Designing a minibinder against photosystem II extrinsic protein V: what each mutation did

The target is photosystem II extrinsic protein V from Cyanidiaceae, a family of red algae; the chain used here may be only one domain of it. The protein is a c-type cytochrome that sits on the lumenal side of photosystem II. The binder is a 90-residue minibinder with three helices. Both the structures and the binding verdicts below were computed, not measured in a lab.

Target sequence: MFVKMIGWLVLFLFAHQTWAIEVAKDTNGGILNIAPEQLKRGKRLFNSHCSSCHVGGITKTNPNIGLDLESLSLATPPRNNLDALVDYMKNPTTYDGSESIAQIHPSIASSDIFPKMRDLSEDDLYAIAAHILTQPQIQAEKWGGGKIYYTKRSM

Starting binder sequence: MSEEFEEELEELREMMAELYERLMELARNRDDDDNDEEARALIDDAMSFLKQLDYRAGNSRSVEAVRILRAWVEIKFEEVEAIEEDDDDD

Structure prediction before any mutation:
Amino acid sequence: MFVKMIGWLVLFLFAHQTWAIEVAKDTNGGILNIAPEQLKRGKRLFNSHCSSCHVGGITKTNPNIGLDLESLSLATPPRNNLDALVDYMKNPTTYDGSESIAQIHPSIASSDIFPKMRDLSEDDLYAIAAHILTQPQIQAEKWGGGKIYYTKRSM
Amino acid sequence: MSEEFEEELEELREMMAELYERLMELARNRDDDDNDEEARALIDDAMSFLKQLDYRAGNSRSVEAVRILRAWVEIKFEEVEAIEEDDDDD
């Protein structure tokens, strides 16, 4: 009797542990669990706002710098966390972080010339960031165009 | 390299001029269609974008910036084509 009850409790606990996808929140070791509804919202918003250039996690205009975790981690500042991706969507910079590119890349700061950005709340930006950061766990190497490496990254 | 930049910039400006002309034609042809608010907003936003883009093209100093601007002009062409396609279906 008690052994069977203990067995049911263990199975129940294991089922709960498989629910969440975790992503980095910041560079200080913060981690957030991403709810299924936020993932669904983020996917929809990514497809409608980002996929013109970023479908499948690529960057159409520069295939050396995709939305894969490695490319994001090598940005300055690193963009492989929720807060940094949200900051990028508010005011994007060059990969080396030296200049704003809001004049040529969609953002909240440039929503006067990129009107689709006008409709995005901060919660929407976090949902998009969550979509981007969870795709490596879901799609593995397919996210980011199959990890296409050019031997001379900056020929 | 300098020649590549000049060629890409000139091509960008030719594409911008063509898009402007198509947007002007679309705007003229839609003056009598008040219930197409989404298409009107897209045309107005694309015209505003081209005005801002002319300034940015003049200040571009790299092929990478020109390529990003060209990608946006191509996206706007696709949006214009979608508007035109809807009209043909109706």
């Amino acid at each position: 009797m008690f052994v069977k009850m203990i067995g049911w409790l263990v199975l129940f606990l294991f089922a709960h542990q498989t629910w969440a996808i975790e992503v980095a929140k910041d560079t200080n070791g913060g981690i957030l669990n991403i709810a299924p509804e936020q993932l669904k919202r983020g996917k929809r918003l990514f497809n409608s706002h980002c996929s013109s250039c970023h479908v499948g996690g690529i960057t159409k205009t520069n295939p050396n710098i995709g939305l894969d975790l490695e490319s994001l981690s090598l940005a300055t500042p690193p963009r492989n966390n929720l807060d940094a991706l949200v900051d990028y969507m508010k005011n994007p910079t060059t990969y080396d972080g030296s200049e704003s590119i809001a004049q040529i890349h969609p953002s909240i700061a440039s929503s006067d010339i990129f009107p689709k950005m006008r409709d995005l709340s901060e919660d929407d930006l976090y949902a998009i960031a969550a979509h981007i950061l969870t795709q490596p766990q879901i799609q593995a190497e397919k996210w980011g165009g199959g990890k296409i490496y050019y031997t001379k990254r900056s020929m | 390299m300098s020649e590549e930049f000049e060629e890409e910039l000139e091509e960008l400006r030719e594409m911008m001029a063509e898009l402007y002309e198509r947007l002007m034609e679309l705007a003229r042809n839609r003056d009598d269609d008040d219930n197409d608010e989404e298409a009107r907003a897209l045309i107005d936003d694309a015209m505003s974008f081209l005005k801002q883009l002319d300034y940015r093209a003049g200040n571009s100093r790299s092929v990478e910036a020109v390529r990003i601007l060209r990608a946006w002009v191509e996206i706007k062409f696709e949006e214009v084509e979608a508007i035109e396609e809807d009209d043909d279906d109706d």

The target site combines short helical stretches (Ser52, Cys53, Asp112, Ile113) with loops (Lys60, Thr61, Thr94 to Gln103, Ile104 to Ala109, Ser110, Phe114). Much of it is greasy, notably Ile104, Pro106, Ile113 and Phe114, but Glu99 and Asp112 add negative charge. Each variant below was compared with the template, meaning the best design up to that point.

The first variant carried Phe49 to Met and Arg56 to Trp in the binder's helix 2, plus Ala65 to Leu and Arg67 to Trp in helix 3. The starting design had no trustworthy predicted pose, so the old contacts are unknown. This variant is expected to be a weaker binder, and the template stayed. It had no reliable pose either, so the contacts can't explain the result.

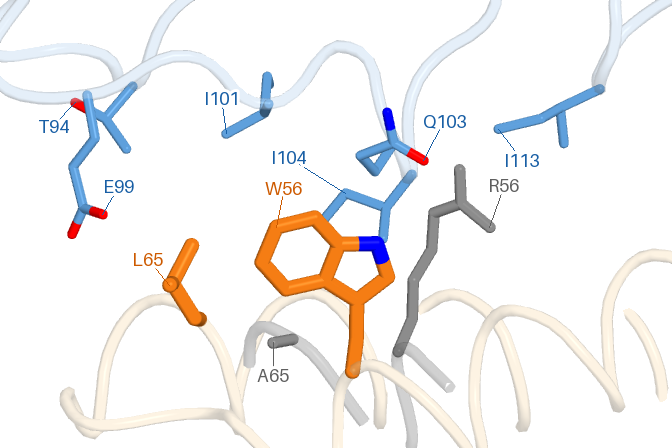
Close-up of Arg56 to Trp and Ala65 to Leu near target residues Thr94, Glu99, Ile101, Gln103, Ile104 and Ile113, with old side chains gray, new ones orange and the target's residues blue. Each close-up shows one of several predicted models, with close polar atoms joined by dashes; some don't hold up in repeat predictions, and the text doesn't count them.

Next came Asp45 to Ser in helix 2, Ser60 to Val in the loop between helices 2 and 3, and Leu69 to Ala and Glu79 to Asp in helix 3. Again, no old contacts could be read. The set is predicted to boost binding by a large margin and became the template. A dependable pose now appeared: Val60 sat against the target's Ile104 and Ala69 made slight contact with it, while Ser45 and Asp79 had no lasting contact. Swapping a polar side chain for a greasy one beside Ile104 probably helped, though the four mutations weren't separated.

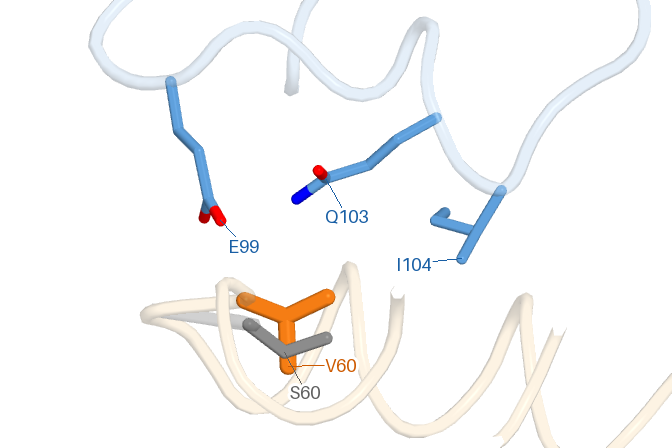
Close-up of Ser60 to Val, with the old binder laid onto the new pose, near target residues Glu99, Gln103 and Ile104.

The third variant had Arg61 to Glu and Ser62 to Gly in that loop, and Arg67 to Asp and Ile75 to Tyr in helix 3. Arg61 lay against the target's Glu99 and hydrogen-bonded to it through its backbone; Ser62 bonded to Glu99 through both backbone and side chain. Arg67 lightly touched Thr61, and Ile75 did the same with Ser52 and Cys53. Binding is predicted to diminish sharply, so the template held. The pose was lost; placing a negative Glu61 beside Glu99 may have contributed through repulsion.

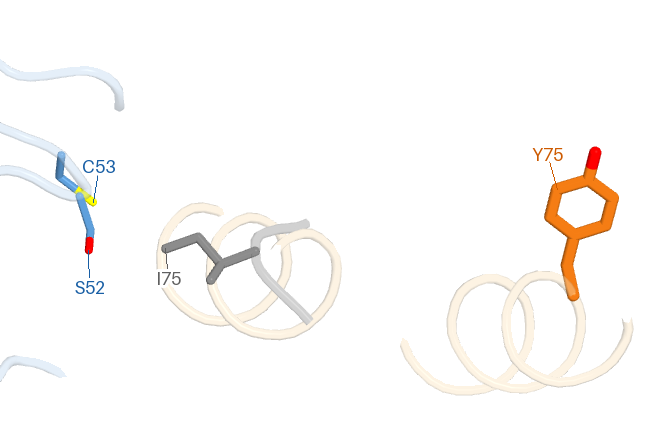
Close-up of Ile75 to Tyr, with the variant laid onto the earlier design's pose, near target residues Ser52 and Cys53.

Then came Leu53 to Tyr in helix 2, with Glu64 to Pro, Ala65 to Leu and Glu74 to Leu in helix 3. Leu53 grazed Ile104 and Ile113. Glu64 rested on Thr94, its side chain hydrogen-bonding to the backbone of Tyr95. Ala65 lightly met Glu99, Ile101 and Ile104, and Glu74 brushed Lys60. This is expected to be a much weaker binder, and it was dropped. No credible pose remained. Proline can't make Glu64's side-chain bond and tends to disrupt helices, a plausible part of the loss.

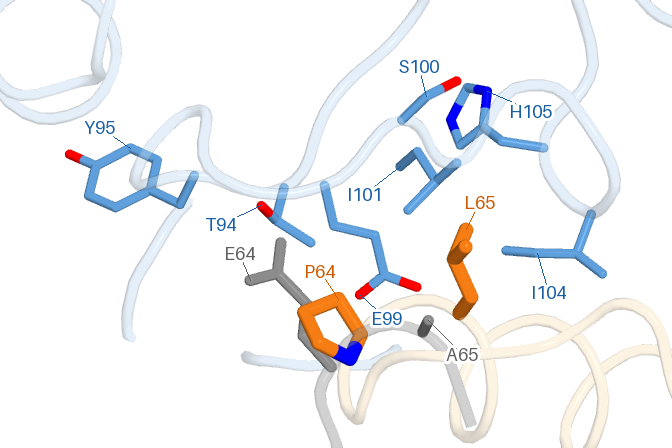
Close-up of Ala65 to Leu and Glu64 to Pro, with the variant laid onto the earlier design's pose, near target residues Thr94, Tyr95, Glu99, Ser100, Ile101, Ile104 and His105.

Another variant combined Arg61 to Asp in the loop with Ala71 to Ser, Ile75 to Glu and Glu78 to Ala in helix 3. Arg61 and Ile75 had the contacts described above, Ala71 lightly touched Cys53 and Thr61, and Glu78 had no stable contact. A large drop in binding is predicted, and the template was kept. The pose vanished here too, and a negative charge facing Glu99 is again a reasonable suspect.

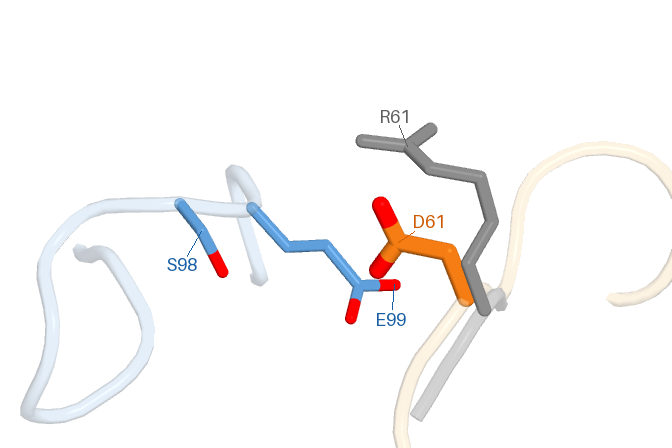
Close-up of Arg61 to Asp, with the variant laid onto the earlier design's pose, near target residues Ser98 and Glu99.

The sixth variant had Leu9 to Ile in helix 1, Gln52 to Gly in helix 2 and Ala71 to Phe in helix 3. Leu9 touched nothing lasting, Gln52 lay on Ile113, and Ala71 grazed Cys53 and Thr61. It is expected to be a stronger binder, and it replaced the template. Phe71 now covered Ser52, Cys53, Lys60 and Thr61, while Gly52 kept only light contact with Ile113. Arg56 gained a hydrogen bond to Gln103 and Ile68 settled on Thr61, but Trp72 lost a hydrogen bond to the backbone of Ile104. The larger aromatic surface at 71 likely helped, though the mutations came together.

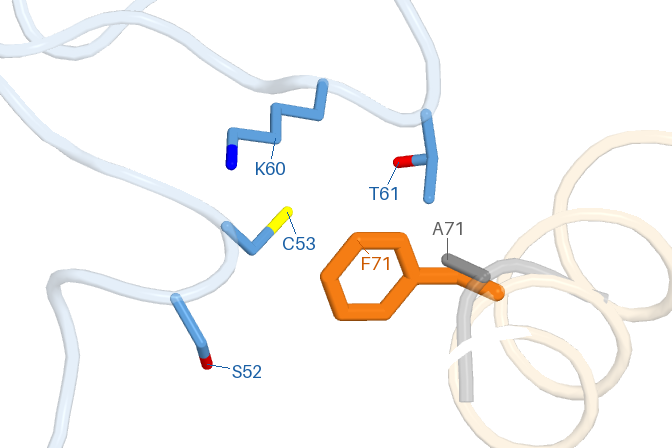
Close-up of Ala71 to Phe near target residues Ser52, Cys53, Lys60 and Thr61.

On this new template, a variant took Phe5 to Val in helix 1, Phe49 to Met in helix 2, and Arg67 to His and Trp72 to Gln in helix 3. Phe5 had no steady contact, Phe49 covered Ile113 and Phe114, Arg67 lightly touched Thr61, and Trp72 lay on Pro106 and Phe114. Binding is predicted to diminish greatly, and the template stood. With the pose gone, one likely factor is polar Gln replacing a broad aromatic on a greasy patch.

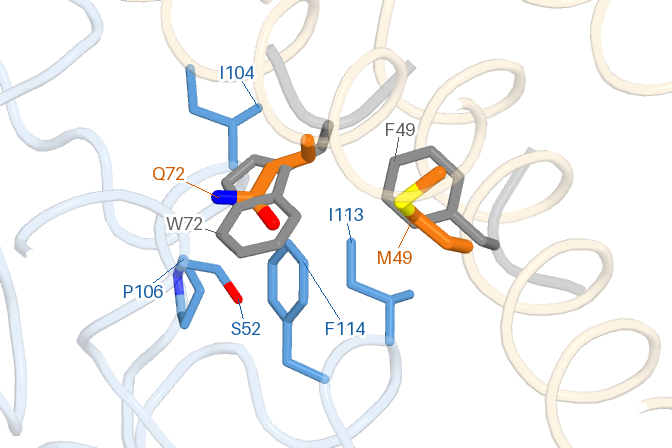
Close-up of Trp72 to Gln and Phe49 to Met near target residues Ser52, Ile104, Pro106, Ile113 and Phe114.

Phe49 to Met returned with Asn59 to Gly, at the end of helix 2, and Asp86 to Glu in helix 3. Asn59 grazed Glu99, and Asp86 touched nothing steadily. The variant is expected to be a weaker binder, so it wasn't adopted. Its pose survived: Met49 kept Ile113 but lost Phe114, Gly59 still grazed Glu99, Glu86 remained without contact, and Leu53 pressed more firmly on Ile104. Losing the aromatic contact with Phe114 probably mattered.

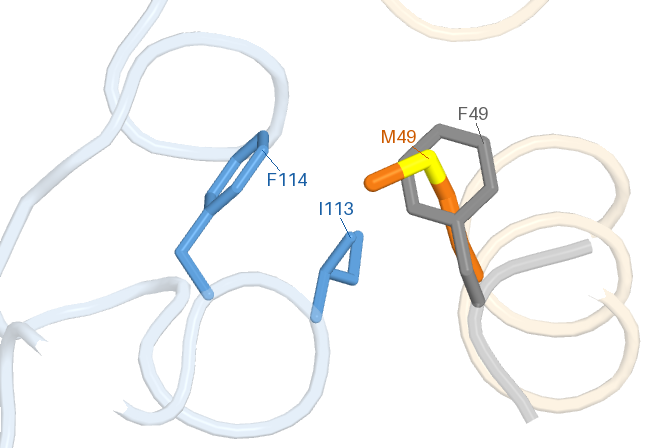
Close-up of Phe49 to Met near target residues Ile113 and Phe114.

Leu53 to Lys, Val60 to Leu, Ala65 to Val and Phe71 to Tyr were tried together. Leu53 and Ala65 made light contacts around Ile104, Val60 lay on Ile104, and Phe71 covered Ser52, Cys53, Lys60 and Thr61. The result is predicted to be far weaker binding, and the template remained. There was no reliable pose; a charged Lys53 near Ile104 and Ile113 is one plausible problem.

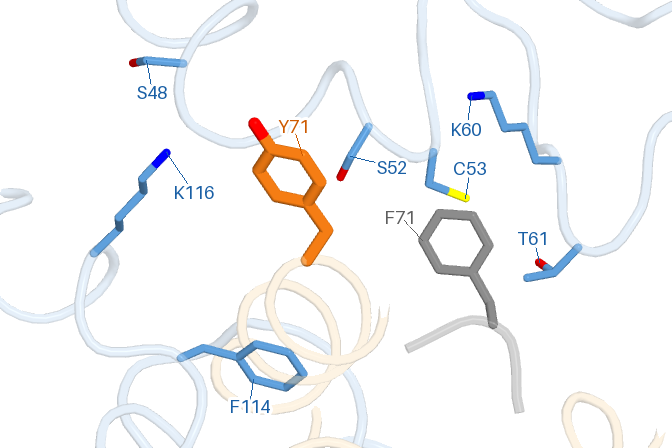
Close-up of Phe71 to Tyr, with the variant laid onto the earlier design's pose, near target residues Ser48, Ser52, Cys53, Lys60, Thr61, Phe114 and Lys116.

Glu10 to Ala in helix 1 then joined Phe49 to Met and Trp72 to Gln. Glu10 had no lasting contact, whereas Phe49 and Trp72 both lay on Phe114, the former also on Ile113 and the latter on Pro106. This variant is expected to be a much weaker binder and was set aside. The pose was lost, plausibly because two aromatic surfaces had gone at once.

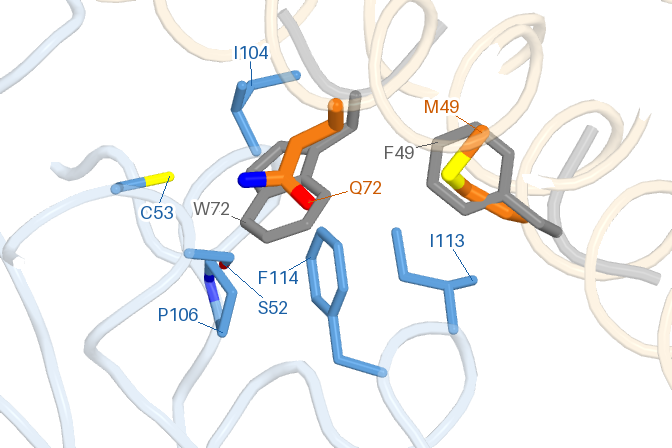
Close-up of Trp72 to Gln and Phe49 to Met near target residues Ser52, Cys53, Ile104, Pro106, Ile113 and Phe114.

The next set was Phe49 to Ser, Ala65 to Val, Arg67 to Tyr and Ile68 to Val. Phe49, Ala65 and Arg67 had their usual contacts, and Ile68 lay on Thr61, Ile104 and His105. Binding is predicted to fall steeply, leaving the template in place. No pose could be trusted; small, polar Ser49 can't cover Ile113 and Phe114 as Phe does, which may be part of it.

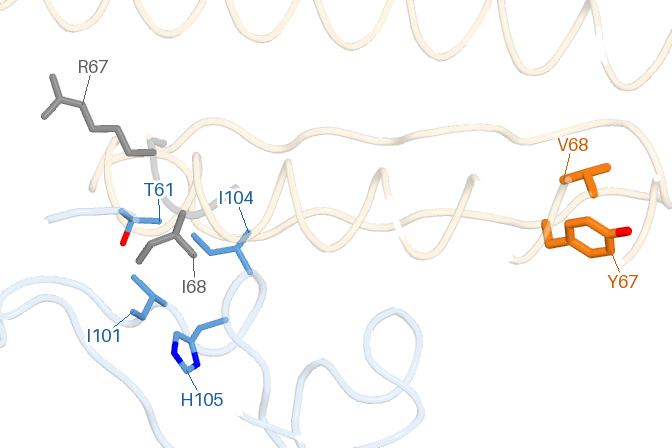
Close-up of Ile68 to Val and Arg67 to Tyr, with the variant laid onto the earlier design's pose, near target residues Thr61, Ile101, Ile104 and His105.

Leu53 to Ile, Glu64 to Asp, Arg67 to Gln and Ala69 to Lys followed. Leu53 and Arg67 made only light contacts, Glu64 held Thr94 and the backbone of Tyr95, and Ala69 now lay on Ile104. A much weaker binder is expected, and the template was unchanged. The pose disappeared, perhaps partly because Lys69 put a charge against greasy Ile104.

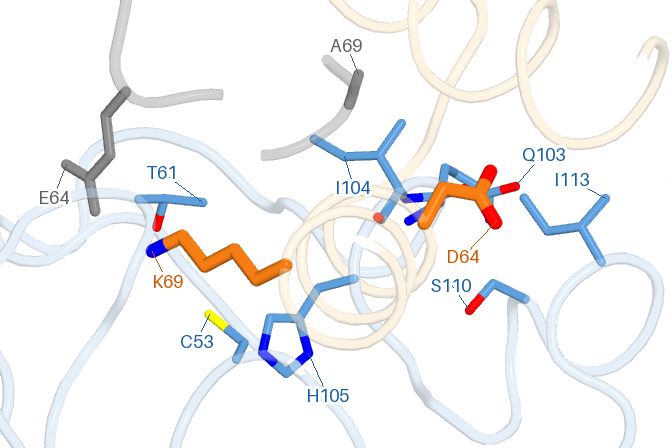
Close-up of Glu64 to Asp and Ala69 to Lys, with the variant laid onto the earlier design's pose, near target residues Cys53, Thr61, Gln103, Ile104, His105, Ser110 and Ile113.

Glu4 to Arg and Arg30 to Tyr in helix 1 were paired with Arg67 to His and Ala82 to Arg in helix 3. Only Arg67 met the target, lightly, at Thr61. The variant is predicted to diminish binding, so the template carried on. His67 kept the same light touch and the other three still had no steady contact, so the contacts don't explain the drop.

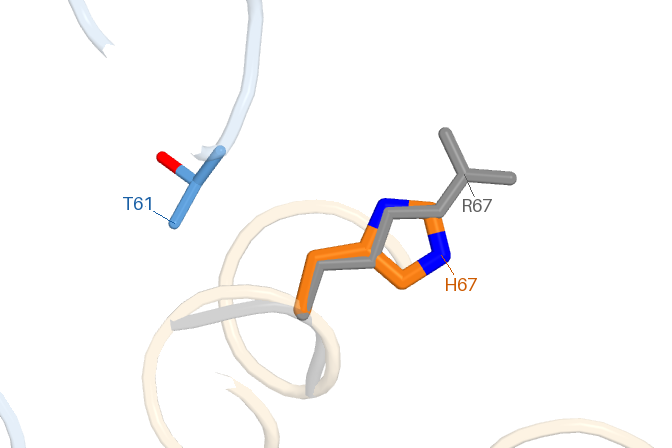
Close-up of Arg67 to His near target residue Thr61.

Val60 to Lys, Ala65 to Trp, Ile68 to Phe and Phe71 to Gln came next. Val60 and Ile68 lay on Ile104, Ala65 touched it lightly, and Phe71 covered the Ser52 to Thr61 patch. Binding is expected to be far weaker, and the template was retained. Without a credible pose the cause is uncertain, but Lys60 and Gln71 both replaced greasy contacts with polar ones.

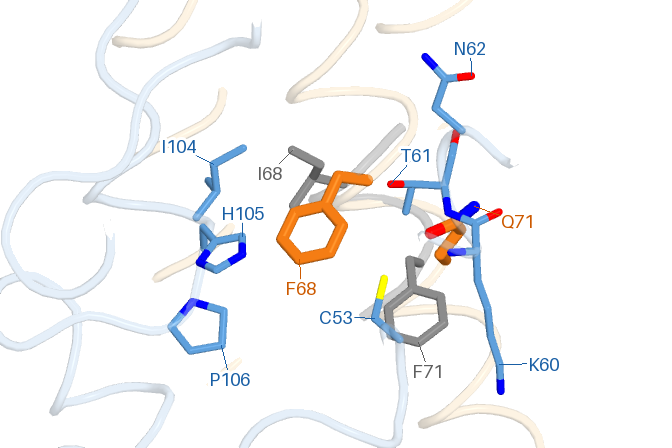
Close-up of Ile68 to Phe and Phe71 to Gln, with the variant laid onto the earlier design's pose, near target residues Cys53, Lys60, Thr61, Asn62, Ile104, His105 and Pro106.

The last variant had Ser48 to Thr, Gly52 to Ala and Leu53 to Met in helix 2, and Ser62 to Asn in the loop. Ser48 and Gly52 grazed Ile113, Leu53 grazed Ile104 and Ile113, and Ser62 bonded twice to Glu99. It is expected to be a weaker binder, and the template stayed. Thr48 lost its contact, Ala52 kept a light one, and Met53 and Ala65 pressed on Ile104. Asn62 kept a side-chain hydrogen bond to Glu99 and lay against it, but the backbone bonds from 61 and 62 were gone, which may account for the drop.

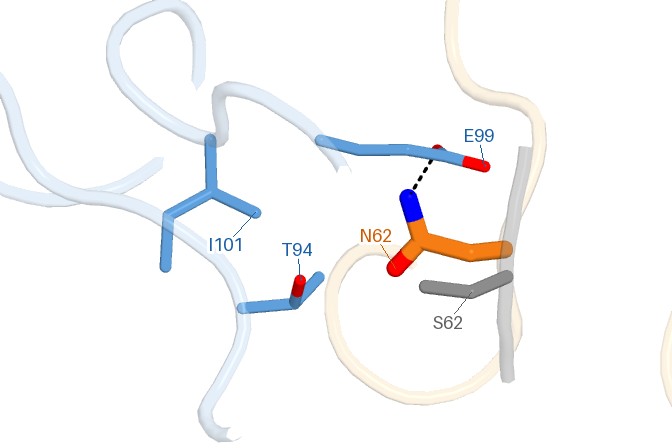
Close-up of Ser62 to Asn near target residues Thr94, Glu99 and Ile101.

The best design overall was therefore the sixth variant, which joined Leu9 to Ile, Gln52 to Gly and Ala71 to Phe to the four mutations of the second. It is predicted to bind far better than the start.

Final binder sequence: MSEEFEEEIEELREMMAELYERLMELARNRDDDDNDEEARALIDSAMSFLKGLDYRAGNVRSVEAVRIARFWVEIKFEDVEAIEEDDDDD

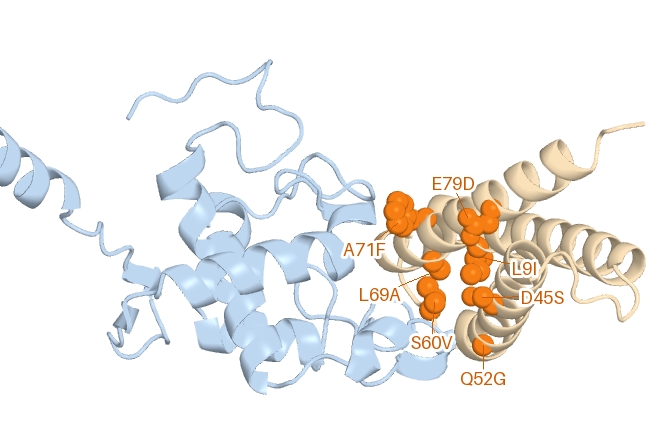
The whole final complex, with the target pale blue, the binder pale orange and the side chains that differ from the start shown as orange spheres.

What does this target want from a binder? The predictions favor aromatics at 49, 71 and 72: Phe49 on Ile113 and Phe114, Phe71 over Ser52, Cys53, Lys60 and Thr61, and Trp72 on Pro106 and Phe114. Every replacement tried for these in the final template came out weaker, though always alongside other mutations. Around Ile104 they favor modest greasy side chains: Val60, Ile68 and Ala69. Lysine at 60 or 69 appeared only in much weaker variants, as did Leu60, Val68 and Phe68, so size may matter as well as greasiness. Small Ala65 also looks worth keeping, since Leu, Val and Trp there all came in losing sets.

Polar contacts frame that core. Arg61 and Ser62 hold Glu99, and acidic residues at 61 look best avoided. Glu64 reaches Thr94 and the backbone of Tyr95, and neither Pro nor Asp appeared there in a winning set. Arg56 forms a salt bridge with Asp112 and hydrogen bonds with Gln103, so a positive charge suits that spot, although its only replacement, Trp, was tried before there was a pose to judge by. Because no mutation was tested alone, these are preferences to test one at a time, not settled rules.